User: The target is a putative Se/S carrier protein-like domain-containing protein from Halanaerobium, possibly just one domain of it.

Target sequence: MNSGIKITEGKRSLNKLRKNNNSYYVIIFQSKEDSIKAEKILKENEIEYKIIPLPDVIEADCGRTIKIEKNLKEVLDIIIKYNIIYKEMYRVELKDNDIEFYKI

Starting minibinder, 69 residues: SEIEELYLKAFKFAQKIKARALRARIDGDPEGIEKPIQEFKDFYKKLPPEVRNYSFNDLKKRLEELRAQ

Computed backbone of the complex, before any changes:
């Protein structure tokens, strides 16, 4: 079931940040406390998000991550405004047989 | 302690710099990436050695990756 999973650093994301049906973003945190604080702020700002478990292919100490399906620019503005602490962010692309993770 | 408080303040500043650089990259604004990177370099030079650690080196690496993209 893990065939086709890839982590690819950043090269594609600069010029291809487009909305499509088969992609989303995952915000990775260092700690549960950071994840909960981030969630509270996103909720107060009416951002659509989901809490999901840490994808198996990503190494991190916190298993609680935030999925963002759209409006990444708005989410980043909120992160900057409120100084939300996160570890990493990935764009996740869903393909026929593969899930590809691109660090952004 | 005073060291831990300084570290937390410095870490929060560095994280905000990372987010600003990512935001500029998404806008296609290479000048917007360079300013946060320069601010980080100036800030990092002033940190006492006691508060420098792996997480600041990782942040430096990520900023360089954003610049190259």
């Amino acid at each position: 079931m893990n065939s086709g999973i890839k982590i690819t650093e950043g090269k594609r994301s600069l010029n291809k940040l487009r909305k499509n049906n088969n992609s989303y973003y995952v915000i990775i945190f260092q700690s549960k406390e950071d994840s909960i604080k981030a969630e509270k702020i996103l909720k107060e700002n009416e951002i659509e998000y989901k809490i999901i478990p840490l994808p198996d292919v990503i190494e991190a100490d916190c298993g609680r991550t935030i999925k963002i399906e759209k409006n990444l620019k708005e989410v980043l503005d909120i992160i900057i405004k409120y100084n939300i602490i996160y570890k990493e962010m990935y764009r996740v692309e869903l393909k026929d047989n593969d899930i590809e993770f691109y660090k952004i | 302690s005073e060291i831990e408080e300084l570290y937390l303040k410095a870490f929060k500043f560095a994280q905000k710099i990372k987010a600003r650089a990512l935001r500029a990259r998404i806008d296609g604004d290479p000048e917007g990436i360079e300013k946060p990177i320069q601010e980080f370099k100036d800030f990092y030079k002033k940190l006492p050695p006691e508060v420098r650690n792996y997480s600041f080196n990782d942040l430096k690496k990520r900023l360089e990756e954003l610049r190259a993209q």

How does the binder sit?

Reply: All structures and binding outcomes here come from a prediction model, not from measurement. The binder's first helix lies along a target helix and the adjoining loop. Binder Phe11, Lys12 and Gln15 meet target Ile85, while Ala19 and Arg20 rest against target Ile80. Binder Leu22 and Ile26 cover target Leu76, and Arg23 and Asp27 form salt bridges with target Asp77 and Lys73, respectively. From the third helix, binder Arg62 reaches target Lys103 and Ile104.

User: What does Q15M/K16R/R23M do to the binder?

Reply: Predicted affinity falls sharply, and the mutant cannot be placed reliably. Methionine can reproduce neither Gln15's hydrogen bond to the target's Tyr86 backbone nor Arg23's salt bridge with target Asp77. Either loss could matter, as could the replacement at 16.

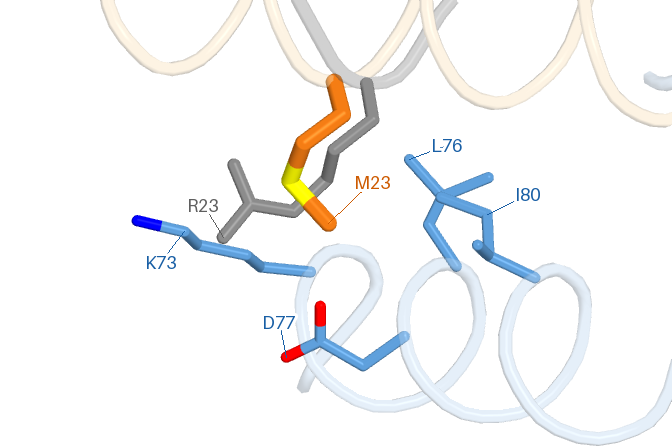
R23M near target Lys73, Leu76, Asp77 and Ile80, with the old side chain gray, the new one orange and target residues blue. These views use one predicted model apiece and draw its polar contacts as dashes; the text counts only contacts that most of the models share.

User: And A19E?

Reply: It is predicted to weaken binding greatly, leaving no dependable pose. Ala19 sits against target Ile80, so glutamate probably forces bulk and charge into a close, nonpolar contact.

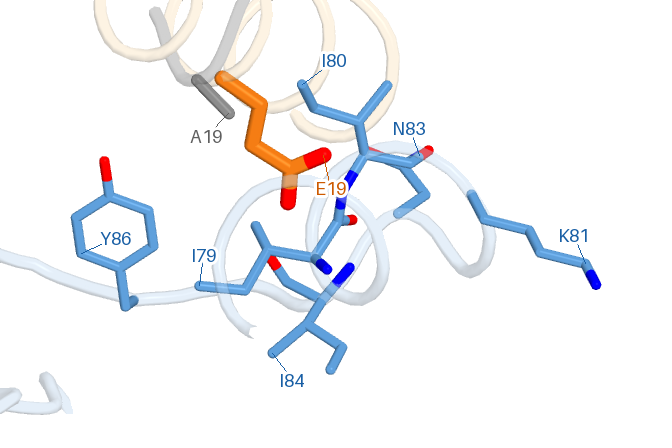
A19E laid onto the earlier pose, near target Ile79, Ile80 and Tyr86.

User: What about L22A/R25F/Q69R?

Reply: Predicted affinity is lower, and the pose is uncertain. Alanine is probably too short to cover target Leu76, Met89 and Ile104 as Leu22 does. Arg25 and Gln69 both touch target Leu14, however, so their replacements may contribute.

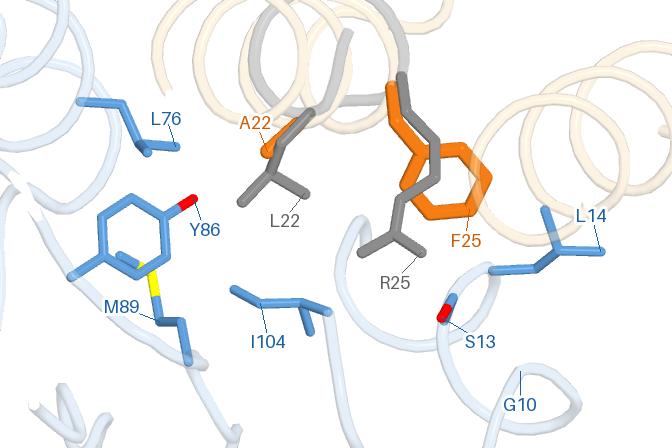
L22A and R25F near target Leu14, Leu76, Met89 and Ile104.

User: How does A19R fare?

Reply: It is computed to be highly unfavorable, again without a reliable pose. Both charges fare badly beside target Ile80, suggesting that this spot suits a small, uncharged residue.

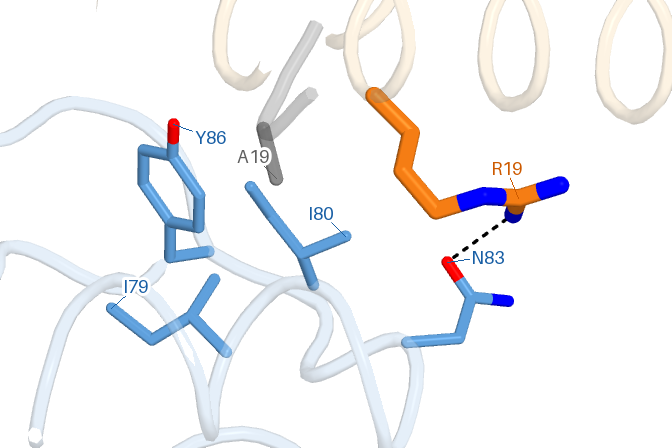
A19R near target Ile79, Ile80, Asn83 and Tyr86.

User: And K16L/K18P/R25F?

Reply: This mutant is predicted to destabilize the complex, and its placement is unresolved. Proline cannot make Lys18's hydrogen bonds to the target backbone at Tyr86 and Lys87, and it may distort the helix. Its effect cannot be separated from the other replacements.

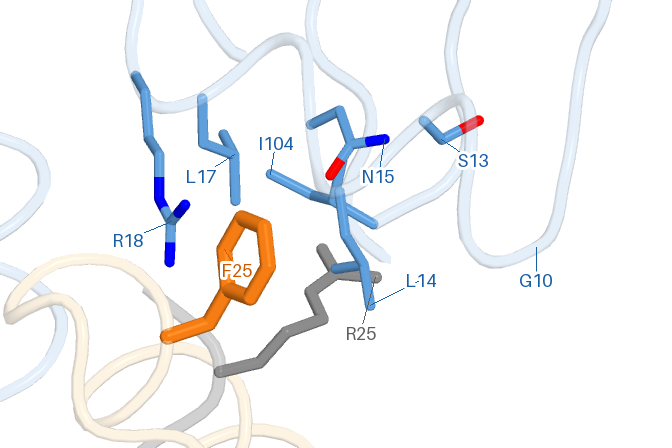
R25F near target Gly10, Leu14 and Leu17.

User: What happens with P36Q?

Reply: Predicted affinity rises, making this the incumbent, the best design so far and the base for further replacements. Neither residue consistently touches the target, and binder Arg25 and Gln69 lose target Leu14, so the contacts don't explain the gain. Removing proline may steady the second helix.

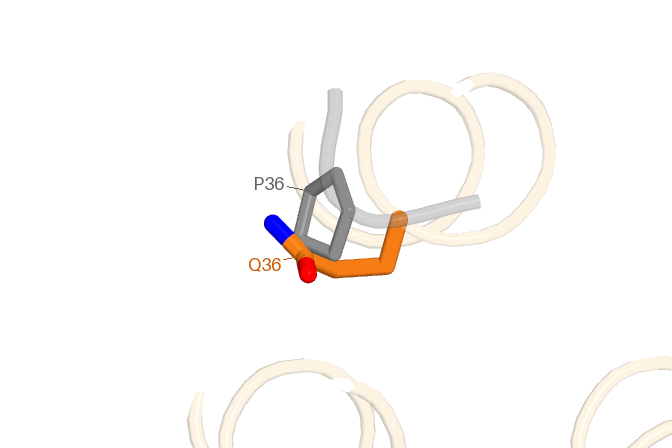
P36Q, with no target residue close enough to draw.

User: What does K12H/Q15R/K16M do on that background?

Reply: It is predicted to strengthen binding and becomes the incumbent. The pose shifts. His12 settles against target Ile85, which Lys12 by now only grazes, and Met16 keeps the contact with target Asn83. Arg15 trades Gln15's hydrogen bond to the target's Tyr86 backbone for one to Lys87's. Both Arg15 and binder Lys18 now pair with target Glu88, while Phe11 moves from target Ile85 to Lys87. The added charge pairing plausibly helps, though no replacement is isolated.

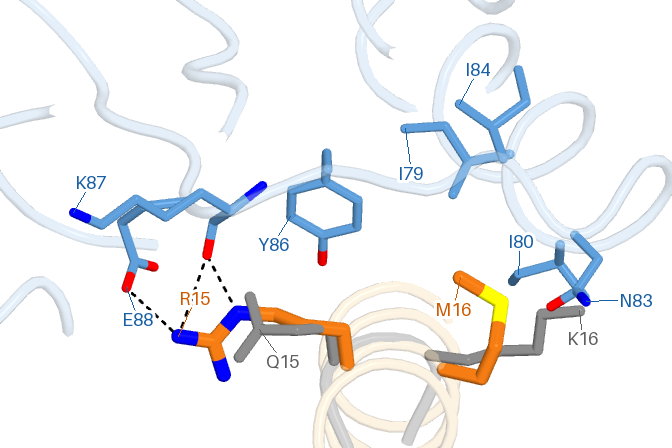
Q15R and K16M near target Asn83, Tyr86, Lys87 and Glu88, with the old binder laid onto the new pose.

User: And M16N?

Reply: Predicted affinity drops steeply, and no pose is dependable. Methionine, like the earlier lysine, offers a long, flexible chain to target Asn83. Asparagine may be too short, and it is also less comfortable in a helix.

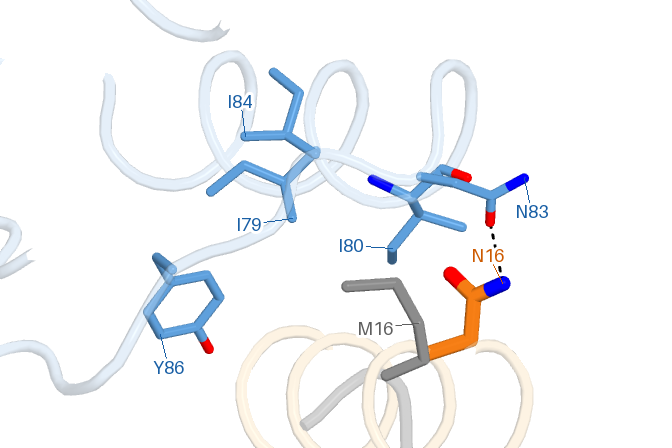
M16N near target Ile79, Ile80 and Asn83.

User: What about M16Q/K18V/A19I?

Reply: The combination is computed to be unfavorable. Ile19 adds target Leu76 and Tyr86 to alanine's Ile80 contact, but Gln16 only brushes the target, and the salt bridges from positions 15 and 18 to target Glu88 disappear. The larger residue at 19 may keep the helix from seating closely.

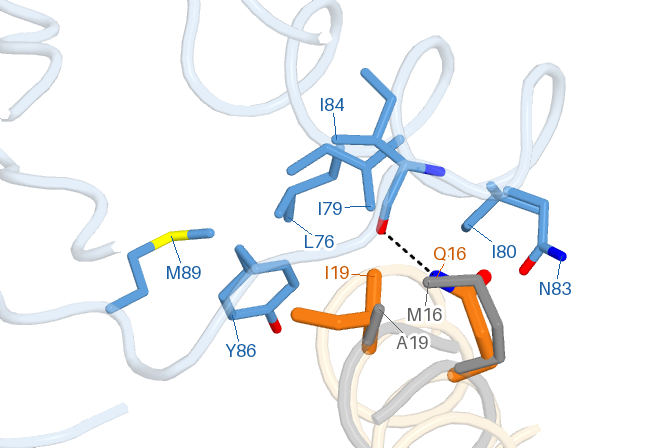
A19I and M16Q near target Leu76, Ile80, Asn83 and Tyr86.

User: How does R23K/I26L compare?

Reply: Predicted affinity is higher, and both replacements carry forward. Lys23 preserves the salt bridge with target Asp77 without arginine's close approach to the positive charge of target Lys73. Leu26 keeps target Leu72 and adds Lys73, and binder His12 gains a hydrogen bond to target Asn83. Either replacement could be responsible.

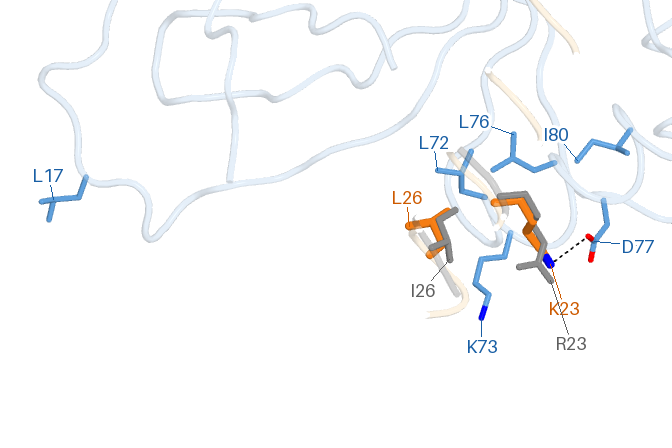
R23K and I26L near target Leu72, Lys73 and Asp77.

User: And K18L/K23R/N57D?

Reply: It is predicted to stabilize the complex and takes over as incumbent. Leu18 gives up the salt bridge with target Glu88 and only skims Tyr86 and Ile104, but binder Arg62 now pairs with Glu88, and Met16 gains target Ile79. Position 57 stays off the interface. Arg23 keeps the Asp77 bridge and again approaches target Lys73, so that repulsion seems tolerable.

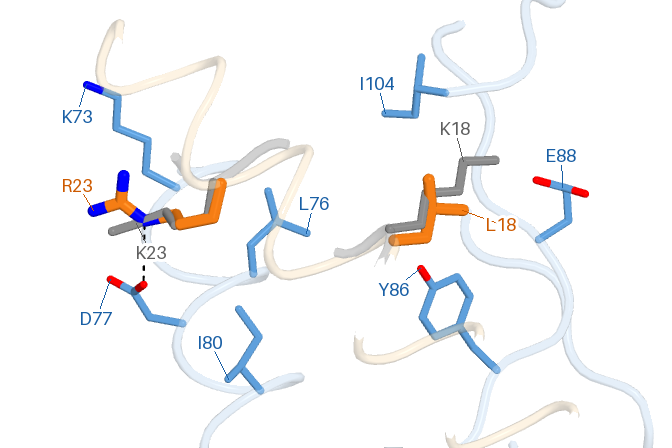
K23R and K18L near target Lys73, Asp77, Tyr86 and Glu88.

User: What does R25A/K41E/E65A do?

Reply: Predicted affinity is essentially unchanged, so the incumbent stays. None of these positions holds a lasting target contact before or after, which probably explains the tolerance.

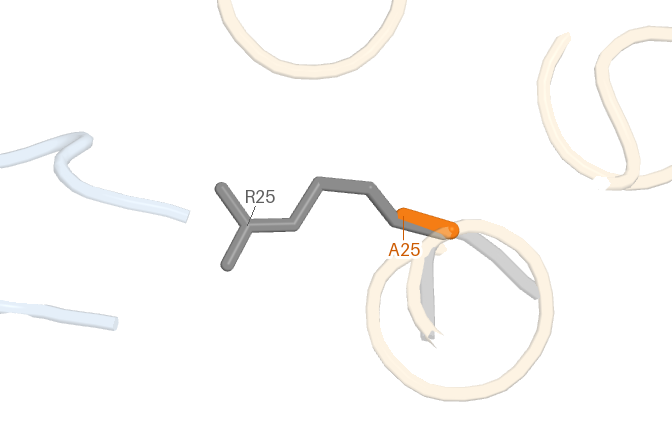
R25A, with no target residue close enough to draw.

User: And L8H/H12W/R62H?

Reply: This is predicted to weaken binding severely. His8 loses leucine's faint contact with target Gln30. Trp12 still lies against target Asn83 and Ile85 but lacks histidine's hydrogen bond. His62 touches target Lys103 and Ile104, yet neither it nor Arg15 pairs with Glu88. These lost polar contacts are a likely cause.

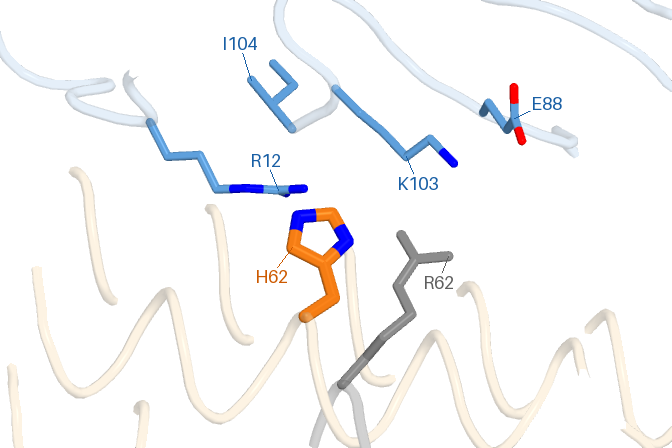
R62H near target Glu88, Lys103 and Ile104.

User: What about F11V/H12L/L26I?

Reply: Predicted affinity is much lower. Val11 no longer reaches target Lys87, Leu12 keeps Ile85 but loses Asn83, and binder Arg15 and Arg62 both release target Glu88. Ile26 keeps leucine's contacts, adds target Leu17 and appears in earlier incumbents, so positions 11 and 12 are likelier culprits.

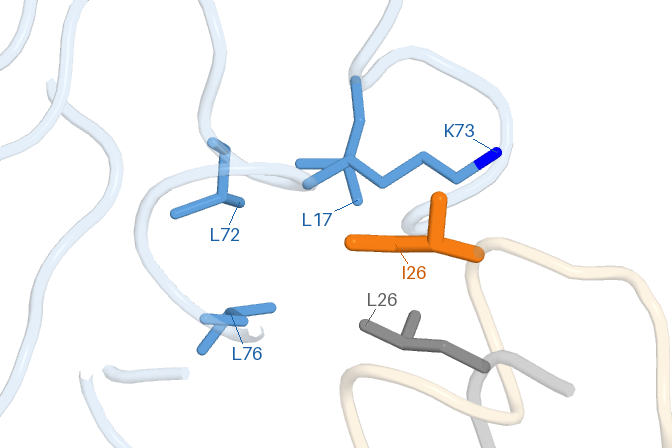
L26I near target Leu17, Leu72 and Lys73.

User: How does L22R/R23K/L26E fare?

Reply: It is predicted to destabilize the complex greatly, and the binder adopts a different pose. Arg22 leaves target Leu76 and Ile104 to hydrogen-bond with Asn83, while positions 23 and 26 lose their hold on the target. Since Lys23 is tolerated earlier, charging the two leucine positions is the probable cause.

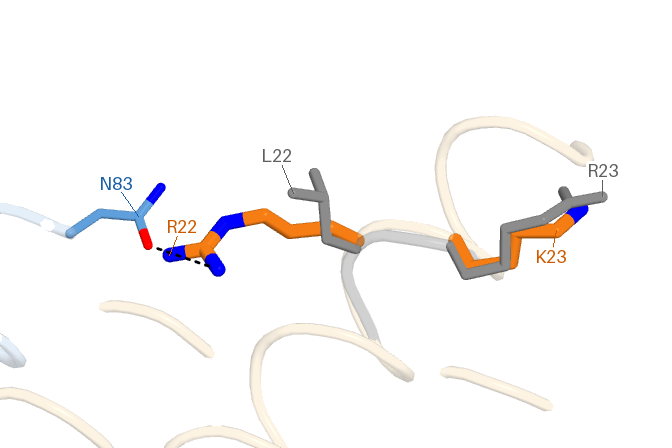
R23K and L22R with target Asn83, the old binder laid onto the new pose.

User: And F11W/A19V/D27E?

Reply: Predicted affinity falls. Trp11 only grazes target Lys87. Glu27 keeps the bridge to target Lys73 but nears the negative Asp77. Val19 adds target Leu76, Ile79 and Tyr86, while binder Met16 loses Asn83. As with isoleucine, extra contacts at 19 come without an overall predicted gain.

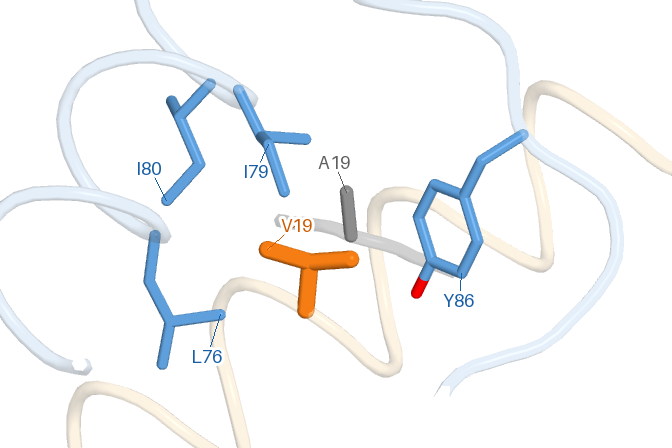
A19V near target Leu76, Ile79, Ile80 and Tyr86.

User: What happens with E31A/L59R?

Reply: The pair is computed to be unfavorable. Position 31 stays off the interface. Arg59, unlike leucine, reaches target Glu88 and forms a salt bridge, but it also nears positive Lys103, and binder Met16 loses target Ile79. Those costs, or an effect on the binder's fold, may outweigh the bridge.

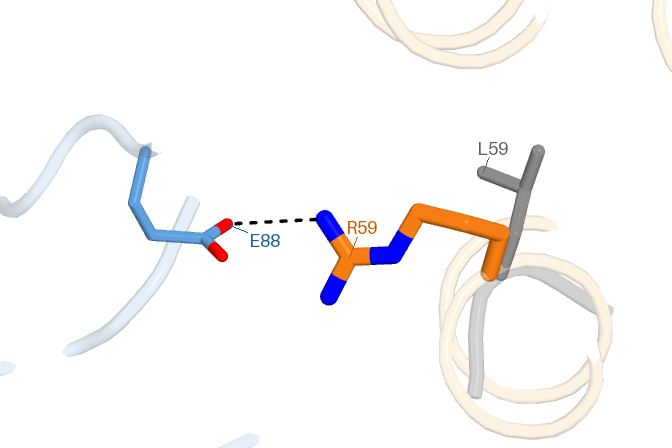
L59R near target Glu88, with the old binder laid onto the new pose.

User: And F11N/L22F/R23N?

Reply: Predicted affinity falls a long way. Asn11 loses target Lys87 and only brushes Tyr86. Phe22 retains leucine's contacts and adds target Leu72. Asn23 hydrogen-bonds to target Lys73 and Asp77 but gives up the salt bridge, and binder Arg15 and Arg62 lose Glu88. Weaker charge pairing at both ends of the site probably contributes.

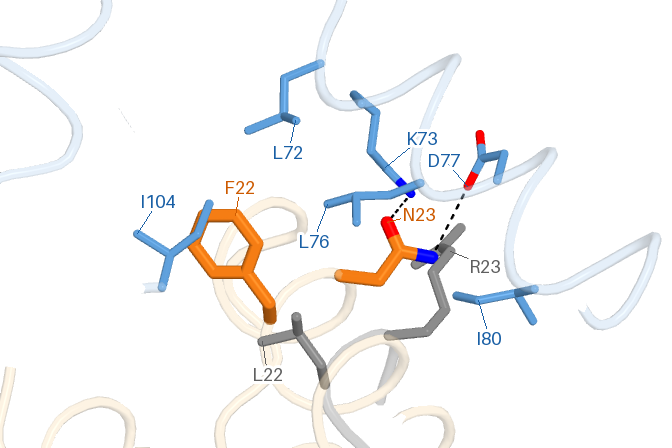
R23N and L22F near target Leu72, Lys73, Leu76 and Asp77.

User: Which design is best overall?

Reply: It is the one carrying K12H/Q15R/K16M/K18L/I26L/P36Q/N57D, with a confidently modelled interface and far higher predicted affinity than the start.

Final sequence: SEIEELYLKAFHFARMILARALRARLDGDPEGIEKQIQEFKDFYKKLPPEVRNYSFDDLKKRLEELRAQ

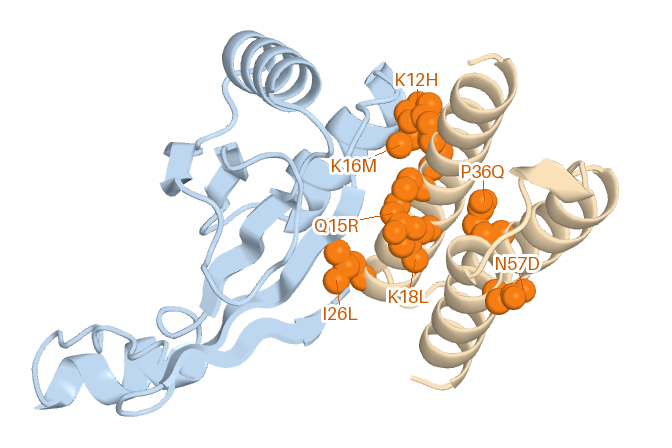
The final complex, with the target pale blue, the binder pale orange and side chains that differ from the start as orange spheres.

User: What does this target want from a binder?

Reply: The predictions favor a helix lying close along target Leu72, Leu76, Ile79 and Ile80, with alanine at binder position 19, a long chain such as methionine at 16, and leucines at 22 and 26. Charges flank this nonpolar strip: arginine or lysine at 23 for target Asp77, aspartate at 27 for Lys73, and arginines at 15 and 62 for Glu88. Binder Phe11 suits target Lys87, and His12 suits Asn83 and Ile85.

The clearest things to avoid, each tested alone, are large charged residues at 19 and asparagine at 16. Combined replacements also argue against charges at 22 and 26, proline within these helices, and changes that leave target Glu88 unpaired.